The target is a DUF86 domain-containing protein: MPPSMEDRPLDILRSTSRVLSLVERRSFDEFSQDEVRGMAAERYLERVCEAARKLPDELKQEATDIDWRKMTDFANRLRHAYHAIDVEIVWDIIHHHVPPLRSFAERRIGAANS

The starting nanobody, numbered sequentially along its chain: QVQLVESGGGLVQAGGSLRLSCAASGFTLDSGTMRWYRQAPGKEREWVAAIFLSLGSTYYADSVKGRFTISRDNAKNTVYLQMNSLKPEDTAVYYCNVTRYIGYGGQYEYWGQGTQVTVSA

The predicted pose of the binder on its target:
């Protein structure tokens, strides 16, 4: 089976689900004080960003409810941070940009399997 | 010599408005999280509102949502809390807090002295 367009949505779905699980029922204060959880969230966010970067442009253009520029900018912050990235930015990405991206991945996988 | 100073408290009738200020000196309000807390006599201190200073994102407790608004003036190094439709239940000493984060697991906080808000029936 050739590498398919579904591989990137599956990566996104898995990694966004892991990130959301890591913050479930936690306050920002709890998250900001938990280094292991924060670093794990950042690691999964790196995988989300890489998978999103490799999506075909056609798929991105169809998903007008996703701020792809914000995800690209965040990916650049993660790759080029010589200092710790701001915890507030990580929290904002998780709570405002990850859920729409997870829903996008769910839709793409459902459409491909129908 | 870092200092946070609240001002703008006072006595107001129910339904009225007040604007609180939290002015910082010795550091710039450009990163971290600024929060308003309040404490009524005999009660625990409760969170009221927050702003992520680098992003401008704002958050509110359910009890004040729609009535209170955080804003800021970077030139004056000040954050404000606009309190509208005030109720007697809003009577409390209001404190501002700034937390600066050192990655995960590290932080330091600054607290103001508080300003009294009294809402009469």
């Amino acid at each position: 089976m050739p590498p398919s367009m579904e591989d990137r949505p599956l990566d996104i779905l898995r990694s966004t689900s892991r990130v959301l699980s890591l913050v479930e029922r936690r306050s920002f204060d709890e998250f900001s004080q938990d280094e292991v959880r924060g670093m794990a969230a950042e690691r999964y966010l790196e995988r989300v960003c890489e998978a999103a970067r490799k999506l075909p442009d056609e798929l991105k253009q169809e998903a007008t409810d996703i701020d792809w520029r914000k995800m690209t900018d965040f990916a650049n912050r993660l790759r080029h941070a010589y200092h710790a990235i701001d915890v507030e930015i990580v929290w904002d990405i998780i709570h405002h940009h990850v859920p729409p991206l997870r829903s996008f991945a769910e839709r793409r996988i459902g459409a491909a399997n129908s | 010599q870092v200092q946070l100073v609240e001002s703008g408290g006072g006595l107001v009738q129910a339904g009225g408005s007040l604007r609180l200020s939290c002015a910082a000196s010795g550091f710039t309000l450009d990163s971290g999280t600024m929060r308003w807390y309040r404490q009524a006599p005999g009660k625990e201190r409760e969170w009221v509102a927050a702003i992520f200073l680098s992003l401008g994102s704002t958050y509110y407790a359910d009890s004040v949502k729609g009535r209170f608004t955080i804003s800021r003036d970077n030139a004056k190094n000040t954050v404000y809390l606009q309190m509208n439709s005030l109720k007697p239940e809003d009577t409390a000493v209001y404190y501002c807090n700034v937390t600066r984060y050192i990655g995960y697991g590290g932080q330091y906080e600054y607290w103001g002295q508080g300003t009294q808000v009294t809402v009469s029936a």

All structures here are computed rather than measured, so read every effect on binding as a prediction.

Design 1 takes the starting nanobody as its reference. In CDR1, Arg35 forms a salt bridge with target Asp29, and in CDR2, Phe52 rests against target Phe28, Glu88 and Trp91. What happens on swapping arginine 35 to glycine and phenylalanine 52 to glutamate?

Prediction: The design ranks far lower and cannot be placed reliably on the target. Losing a charge pair and setting a carboxylate near target Glu88 could each be costly.

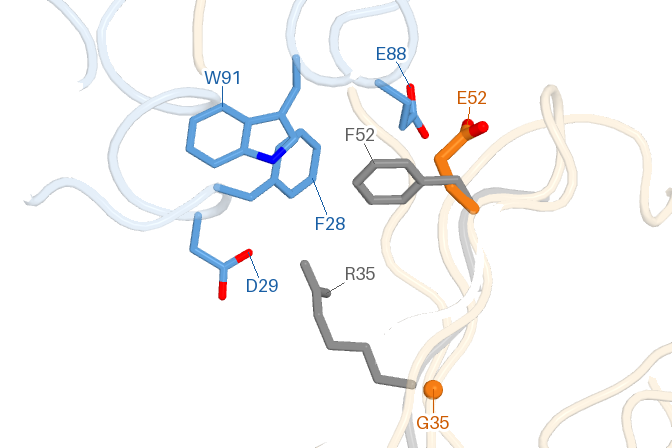
Phenylalanine 52 to glutamate and arginine 35 to glycine, overlaid on the reference pose, with old side chains gray, new ones orange, and target Phe28, Asp29, Glu88 and Trp91 blue. Throughout, dashed lines are the polar contacts of just the one model drawn; the text goes by what most predictions agree on, which may be fewer bonds.

Design 2 swaps glycine 106 to threonine in CDR3, where the glycine only grazes target Gln33. Does a side chain here matter?

Prediction: The ranking is essentially unchanged, and the reference stays. Thr106 finds no lasting contact with the target, which may explain the indifference.

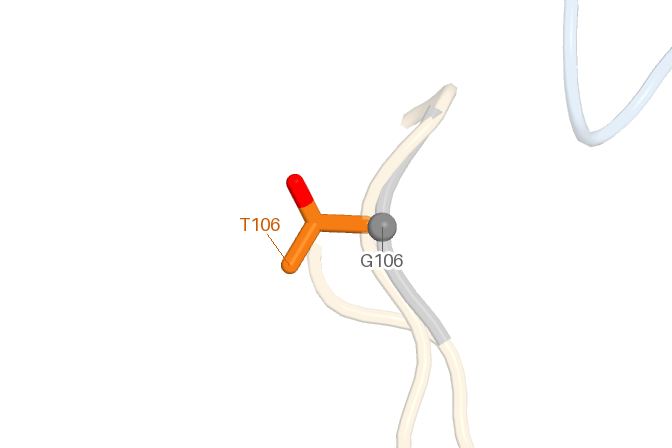
Glycine 106 to threonine, with no target residue near enough to draw.

Design 3 swaps tyrosine 104 to histidine and glycine 105 to histidine in CDR3. Tyr104 nestles among target Phe31, Ser32, Glu35, Gly38, Met39, Glu42 and Val87, hydrogen bonding to Glu42, while Gly105 shares a backbone-to-backbone hydrogen bond with target Ser32. How do the histidines fare?

Prediction: They are predicted to diminish binding, and no dependable binding geometry emerges. The smaller His104 may fall short of target Glu42, or His105 may disturb the backbone pairing.

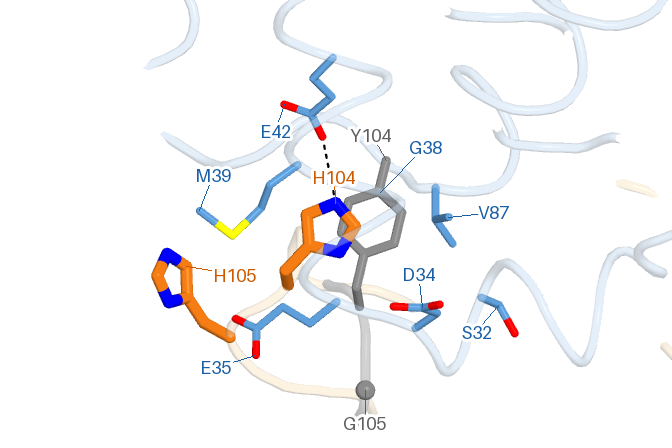
Tyrosine 104 and glycine 105 to histidine, near target Ser32, Glu35, Met39 and Glu42.

Design 4 swaps glycine 106 to tyrosine. What does a large ring do where the binder only brushes target Gln33?

Prediction: This design ranks higher and becomes the reference. Tyr106 makes no stable target contact, but the backbone of binder Thr33 gains a hydrogen bond to target Glu88. The benefit may be indirect, through loop shape.

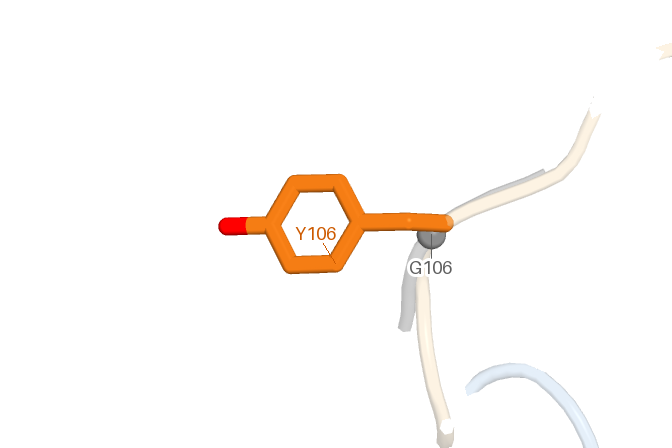
Glycine 106 to tyrosine, with no target residue within drawing range.

Design 5 swaps arginine 100 to lysine and tyrosine 101 to threonine in CDR3. Arg100 has no regular partner on the target, whereas Tyr101 lies against target Phe28, Ser32 and Glu88. Where does it rank?

Prediction: It ranks far lower, with its placement uncertain. Loss of the ring's packing is a plausible cause in this setting, though the pair alone cannot separate the two swaps.

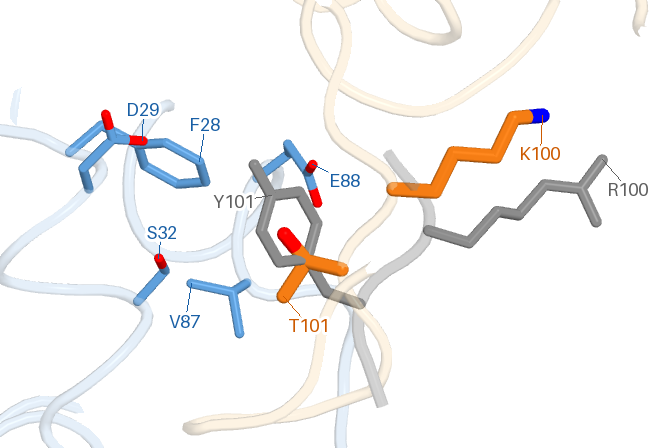
Tyrosine 101 to threonine and arginine 100 to lysine, near target Phe28, Ser32 and Glu88.

Design 6 swaps serine 57 to glycine in CDR2 and returns tyrosine 106 to glycine. Ser57 skims target Asp92, and Tyr106 has no persistent contact. What follows?

Prediction: The pair is predicted to diminish binding. Binder Ser54 gains hydrogen bonds to target Asp86 and Glu88 and contact with Ile89, but binder Thr33 and Tyr101 lose their hold on Glu88. Undoing the favorable swap at 106 probably contributes.

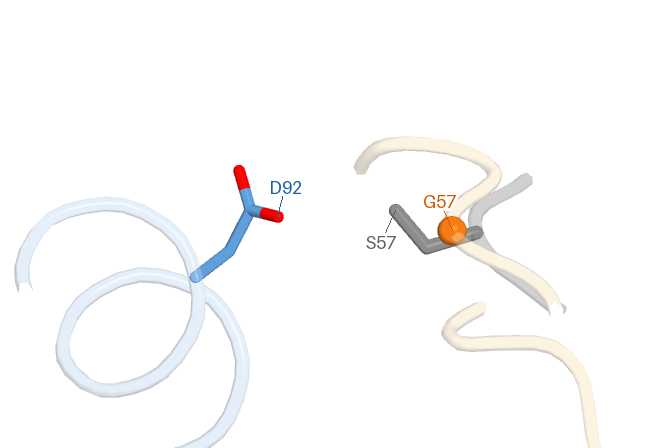
Serine 57 to glycine, beside target Asp92.

Design 7 swaps tyrosine 59 to phenylalanine in CDR2 and glutamine 107 to lysine in CDR3. Tyr59 lightly touches target His96, and Gln107 hydrogen bonds to target Gln33. How does it compare?

Prediction: Ranking higher, it becomes the reference. The contacts do not explain why: Phe59 has no firm partner, Lys107 merely grazes target Gln33, and binder Gly32 loses a backbone hydrogen bond to target Glu88. Added positive charge may suit this acidic surface.

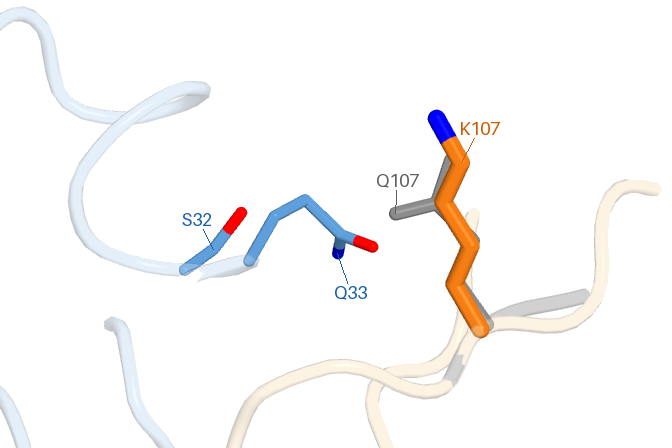
Glutamine 107 to lysine, beside target Ser32 and Gln33.

Design 8 swaps tyrosine 101 to threonine alone, replacing the ring that meets target Phe28, Ser32 and Glu88. What is the effect?

Prediction: The swap is predicted to diminish binding greatly, and the complex cannot be modeled with confidence. With the surrounding loops as they stand, threonine apparently cannot make up for the ring.

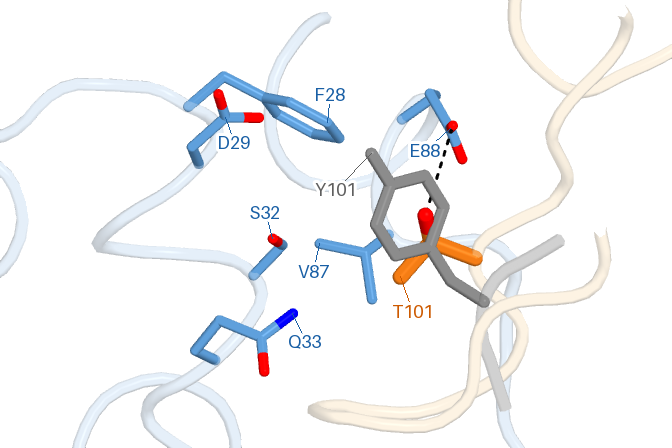
Tyrosine 101 to threonine, near target Phe28, Ser32, Val87 and Glu88.

Design 9 swaps threonine 33 to serine in CDR1, serine 57 to glycine and tyrosine 101 to threonine. Thr33 hydrogen bonds to target Glu88 through backbone and side chain, Ser57 brushes target Asp92, and Tyr101 leans on target Phe28, Ser32 and Glu88. What do the three do together?

Prediction: They are predicted to boost binding, and all three enter the reference. Thr101 fits against target Phe28, Val87 and Glu88, hydrogen bonding to the Val87 backbone and, through its own backbone and hydroxyl, to Glu88. Ser33 now only grazes that glutamate, and the Gly57 backbone bonds to target Asp92. The value of Thr101 evidently depends on its company. Perhaps the smaller Ser33 lets it take over Glu88, but no design isolates this.

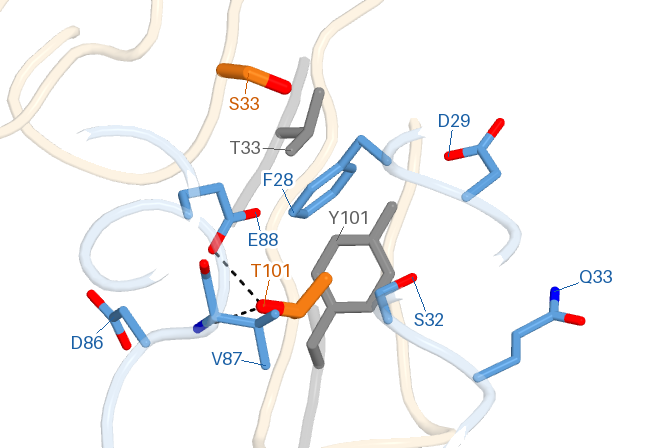
Tyrosine 101 to threonine and threonine 33 to serine, near target Phe28, Val87 and Glu88.

Design 10 swaps phenylalanine 52 to glutamine and glycine 103 to alanine. Phe52 contacts target Phe28, Glu88, Trp91 and Asp92, while Gly103 in CDR3 skims target Ser32, His83, Ile85 and Val87. How does the ranking respond?

Prediction: The design ranks much lower, without a trustworthy placement. Polar glutamine probably suits the target's aromatic patch poorly, and alanine may crowd the loop.

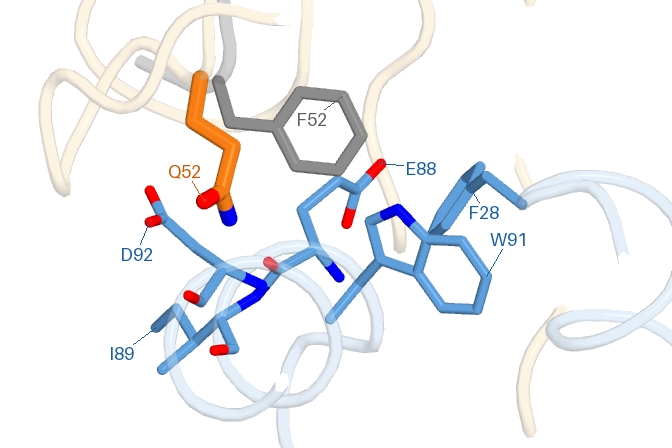
Phenylalanine 52 to glutamine, overlaid on the reference pose near target Phe28, Glu88 and Trp91.

Design 11 swaps leucine 55 to phenylalanine in CDR2 and threonine 101 to tyrosine. Leu55 sits against target Ile89, Asp92 and Ile93, and Thr101 hydrogen bonds to target Val87 and Glu88. What do two rings bring?

Prediction: They are predicted to diminish binding sharply. Phe55 reaches further, to target Lys70, Asp73, Phe74 and Arg77, and Tyr101 hydrogen bonds to target Asp29. However, the threonine's hydrogen bonds vanish, and binder Tyr104 stops packing against target Glu42. These losses seem to outweigh the broader contact.

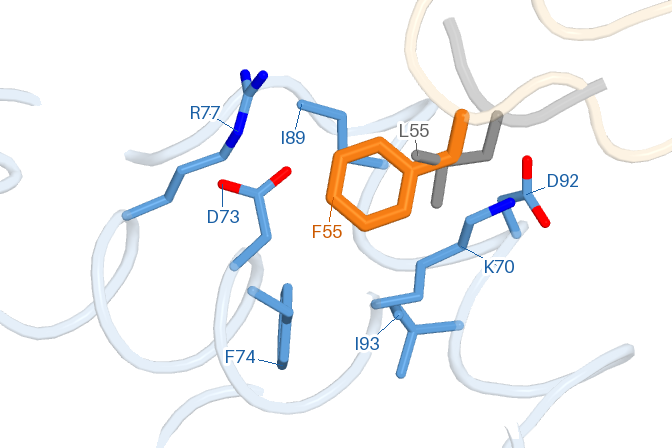
Leucine 55 to phenylalanine, among target Lys70, Phe74, Arg77, Ile89 and Ile93.

Design 12 swaps glycine 32 to alanine in CDR1 and phenylalanine 59 to tyrosine. Gly32 just reaches target Glu88, and Phe59 by now rests on target Trp91, His95 and His96. Do an extra methyl and hydroxyl matter?

Prediction: The design ranks far lower, and its binding mode is unclear. The methyl may lack room near target Glu88, or the hydroxyl may fit poorly where the ring now sits.

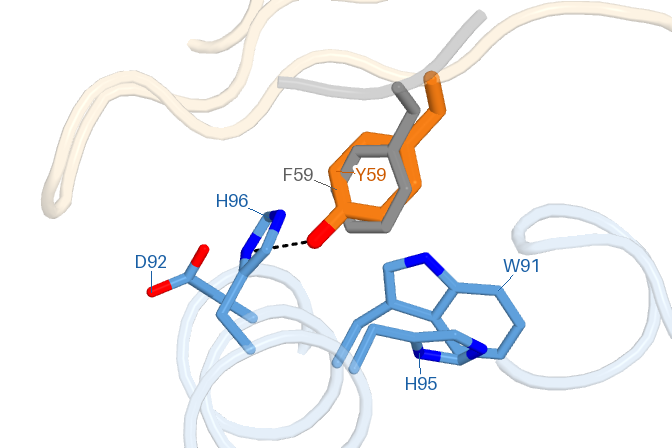
Phenylalanine 59 to tyrosine, near target Trp91, Asp92, His95 and His96.

Design 13 swaps aspartate 30 to serine in CDR1 and arginine 100 to lysine. Asp30 has no lasting target contact, while Arg100 now forms a salt bridge with target Asp86. What is the result?

Prediction: It ranks higher and takes over as the reference. Lys100 keeps the salt bridge and Ser30 stays unengaged, while binder Phe52 loses contact with target Asp92 and binder Thr101 loses its hydrogen bond to target Val87. The contacts leave the gain unexplained, though shedding negative charge may ease repulsion from the acidic site.

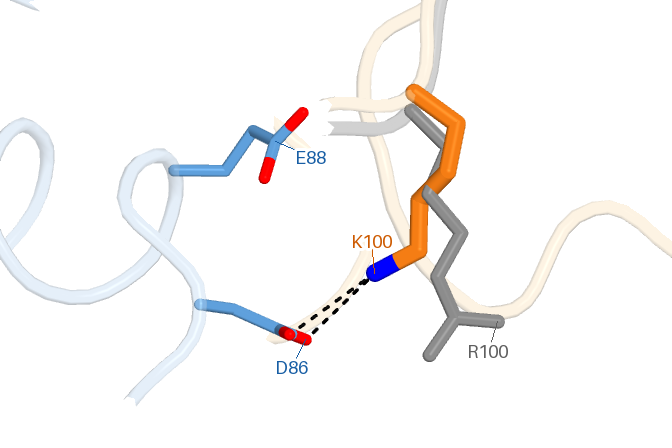
Arginine 100 to lysine, beside target Asp86 and Glu88.

Design 14 swaps only glycine 32 to serine, at a position in faint contact with target Glu88. Where does it land?

Prediction: It ranks far lower, with no convincing fit to the target. Together with the alanine design, this suggests that the position needs glycine's small size or backbone freedom.

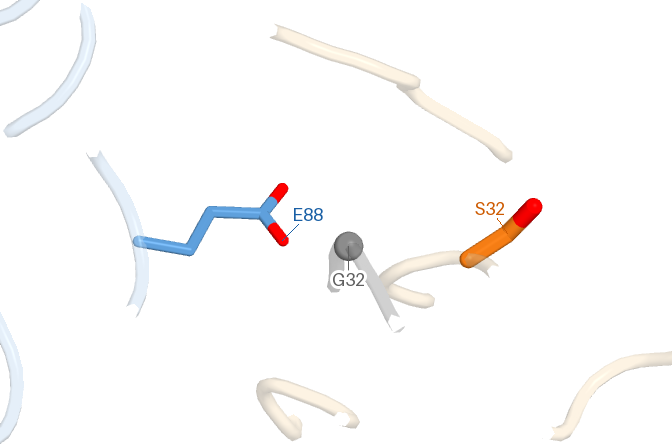
Glycine 32 to serine, beside target Glu88.

Design 15 swaps arginine 35 to tyrosine and leucine 55 to proline. Arg35 pairs with target Asp29, and Leu55 lies against target Asp92 and Ile93. How does it fare?

Prediction: These swaps are predicted to diminish binding severely, leaving the nanobody's position in doubt. Tyrosine cannot supply the salt bridge, and proline may distort CDR2, so either could be responsible.

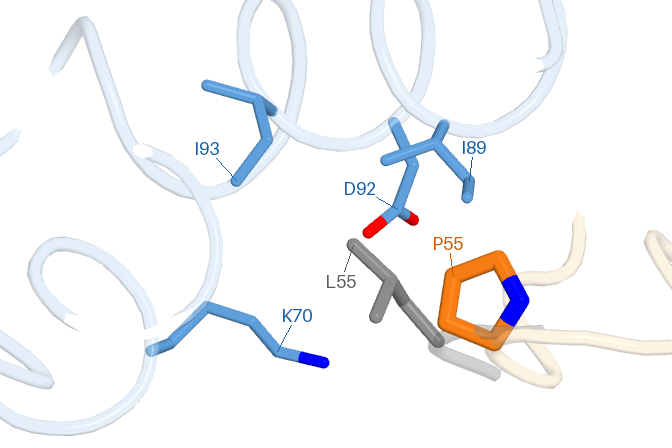
Leucine 55 to proline, near target Lys70, Ile89, Asp92 and Ile93.

Design 16 swaps phenylalanine 52 to methionine. What happens when a flexible chain replaces the ring facing target Phe28, Glu88 and Trp91?

Prediction: The ranking holds about level, and the reference is kept. Met52 preserves those contacts and adds target Asp92, while binder Leu55 and Tyr104 pick up target Ile89 and Asp34, respectively. Hydrophobic bulk seems to matter more here than aromaticity.

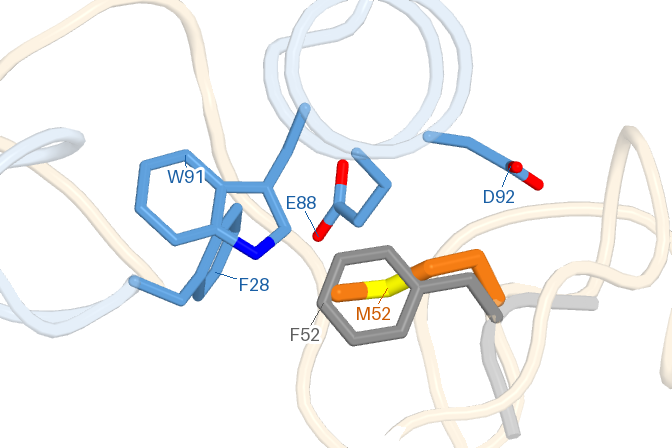
Phenylalanine 52 to methionine, near target Phe28, Glu88, Trp91 and Asp92.

Design 13 is the best overall, ranking far higher than the start with a confidently predicted interface. It carries forward Ser30, Ser33, Gly57, Phe59, Lys100, Thr101, Tyr106 and Lys107.

Its sequence: QVQLVESGGGLVQAGGSLRLSCAASGFTLSSGSMRWYRQAPGKEREWVAAIFLSLGGTFYADSVKGRFTISRDNAKNTVYLQMNSLKPEDTAVYYCNVTKTIGYGYKYEYWGQGTQVTVSA

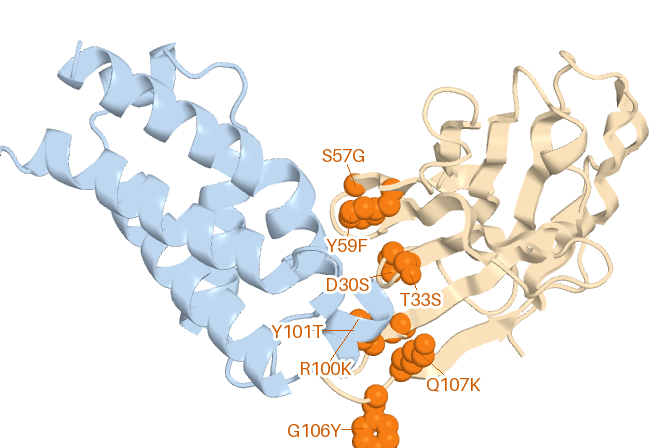
The whole final complex, with the target pale blue, the binder pale orange and side chains that differ from the start as orange spheres.

The predictions favor a binder that covers the hydrophobic patches on this target's helices and complements the acidic residues around them. In the final model, binder Arg35 and Lys107 pair with target Asp29, and binder Lys100 with target Asp86. Binder position 52 favors a large hydrophobic side chain, phenylalanine or methionine, against target Phe28 and Trp91. Nearby, binder Leu55 covers target Ile93, and binder Phe59 meets target Trp91, His95 and His96.

Hydrogen bonds complete the modeled interface. Binder Tyr104 combines broad packing with a bond to target Glu42, and binder Thr101 holds target Glu88, though it is favored only in designs that also have Ser33 and Gly57. The backbones of binder Gly57, Thr58 and Gly105 bond to target Asp92, His96 and Ser32, respectively. Binder Tyr106 is favored despite lacking a stable contact.

The predictions argue against adding a side chain at binder Gly32. Less certainly, because these swaps come in pairs, they also discourage removing Arg35, making position 52 polar or acidic, putting proline or phenylalanine at 55, and placing histidines at 104 and 105.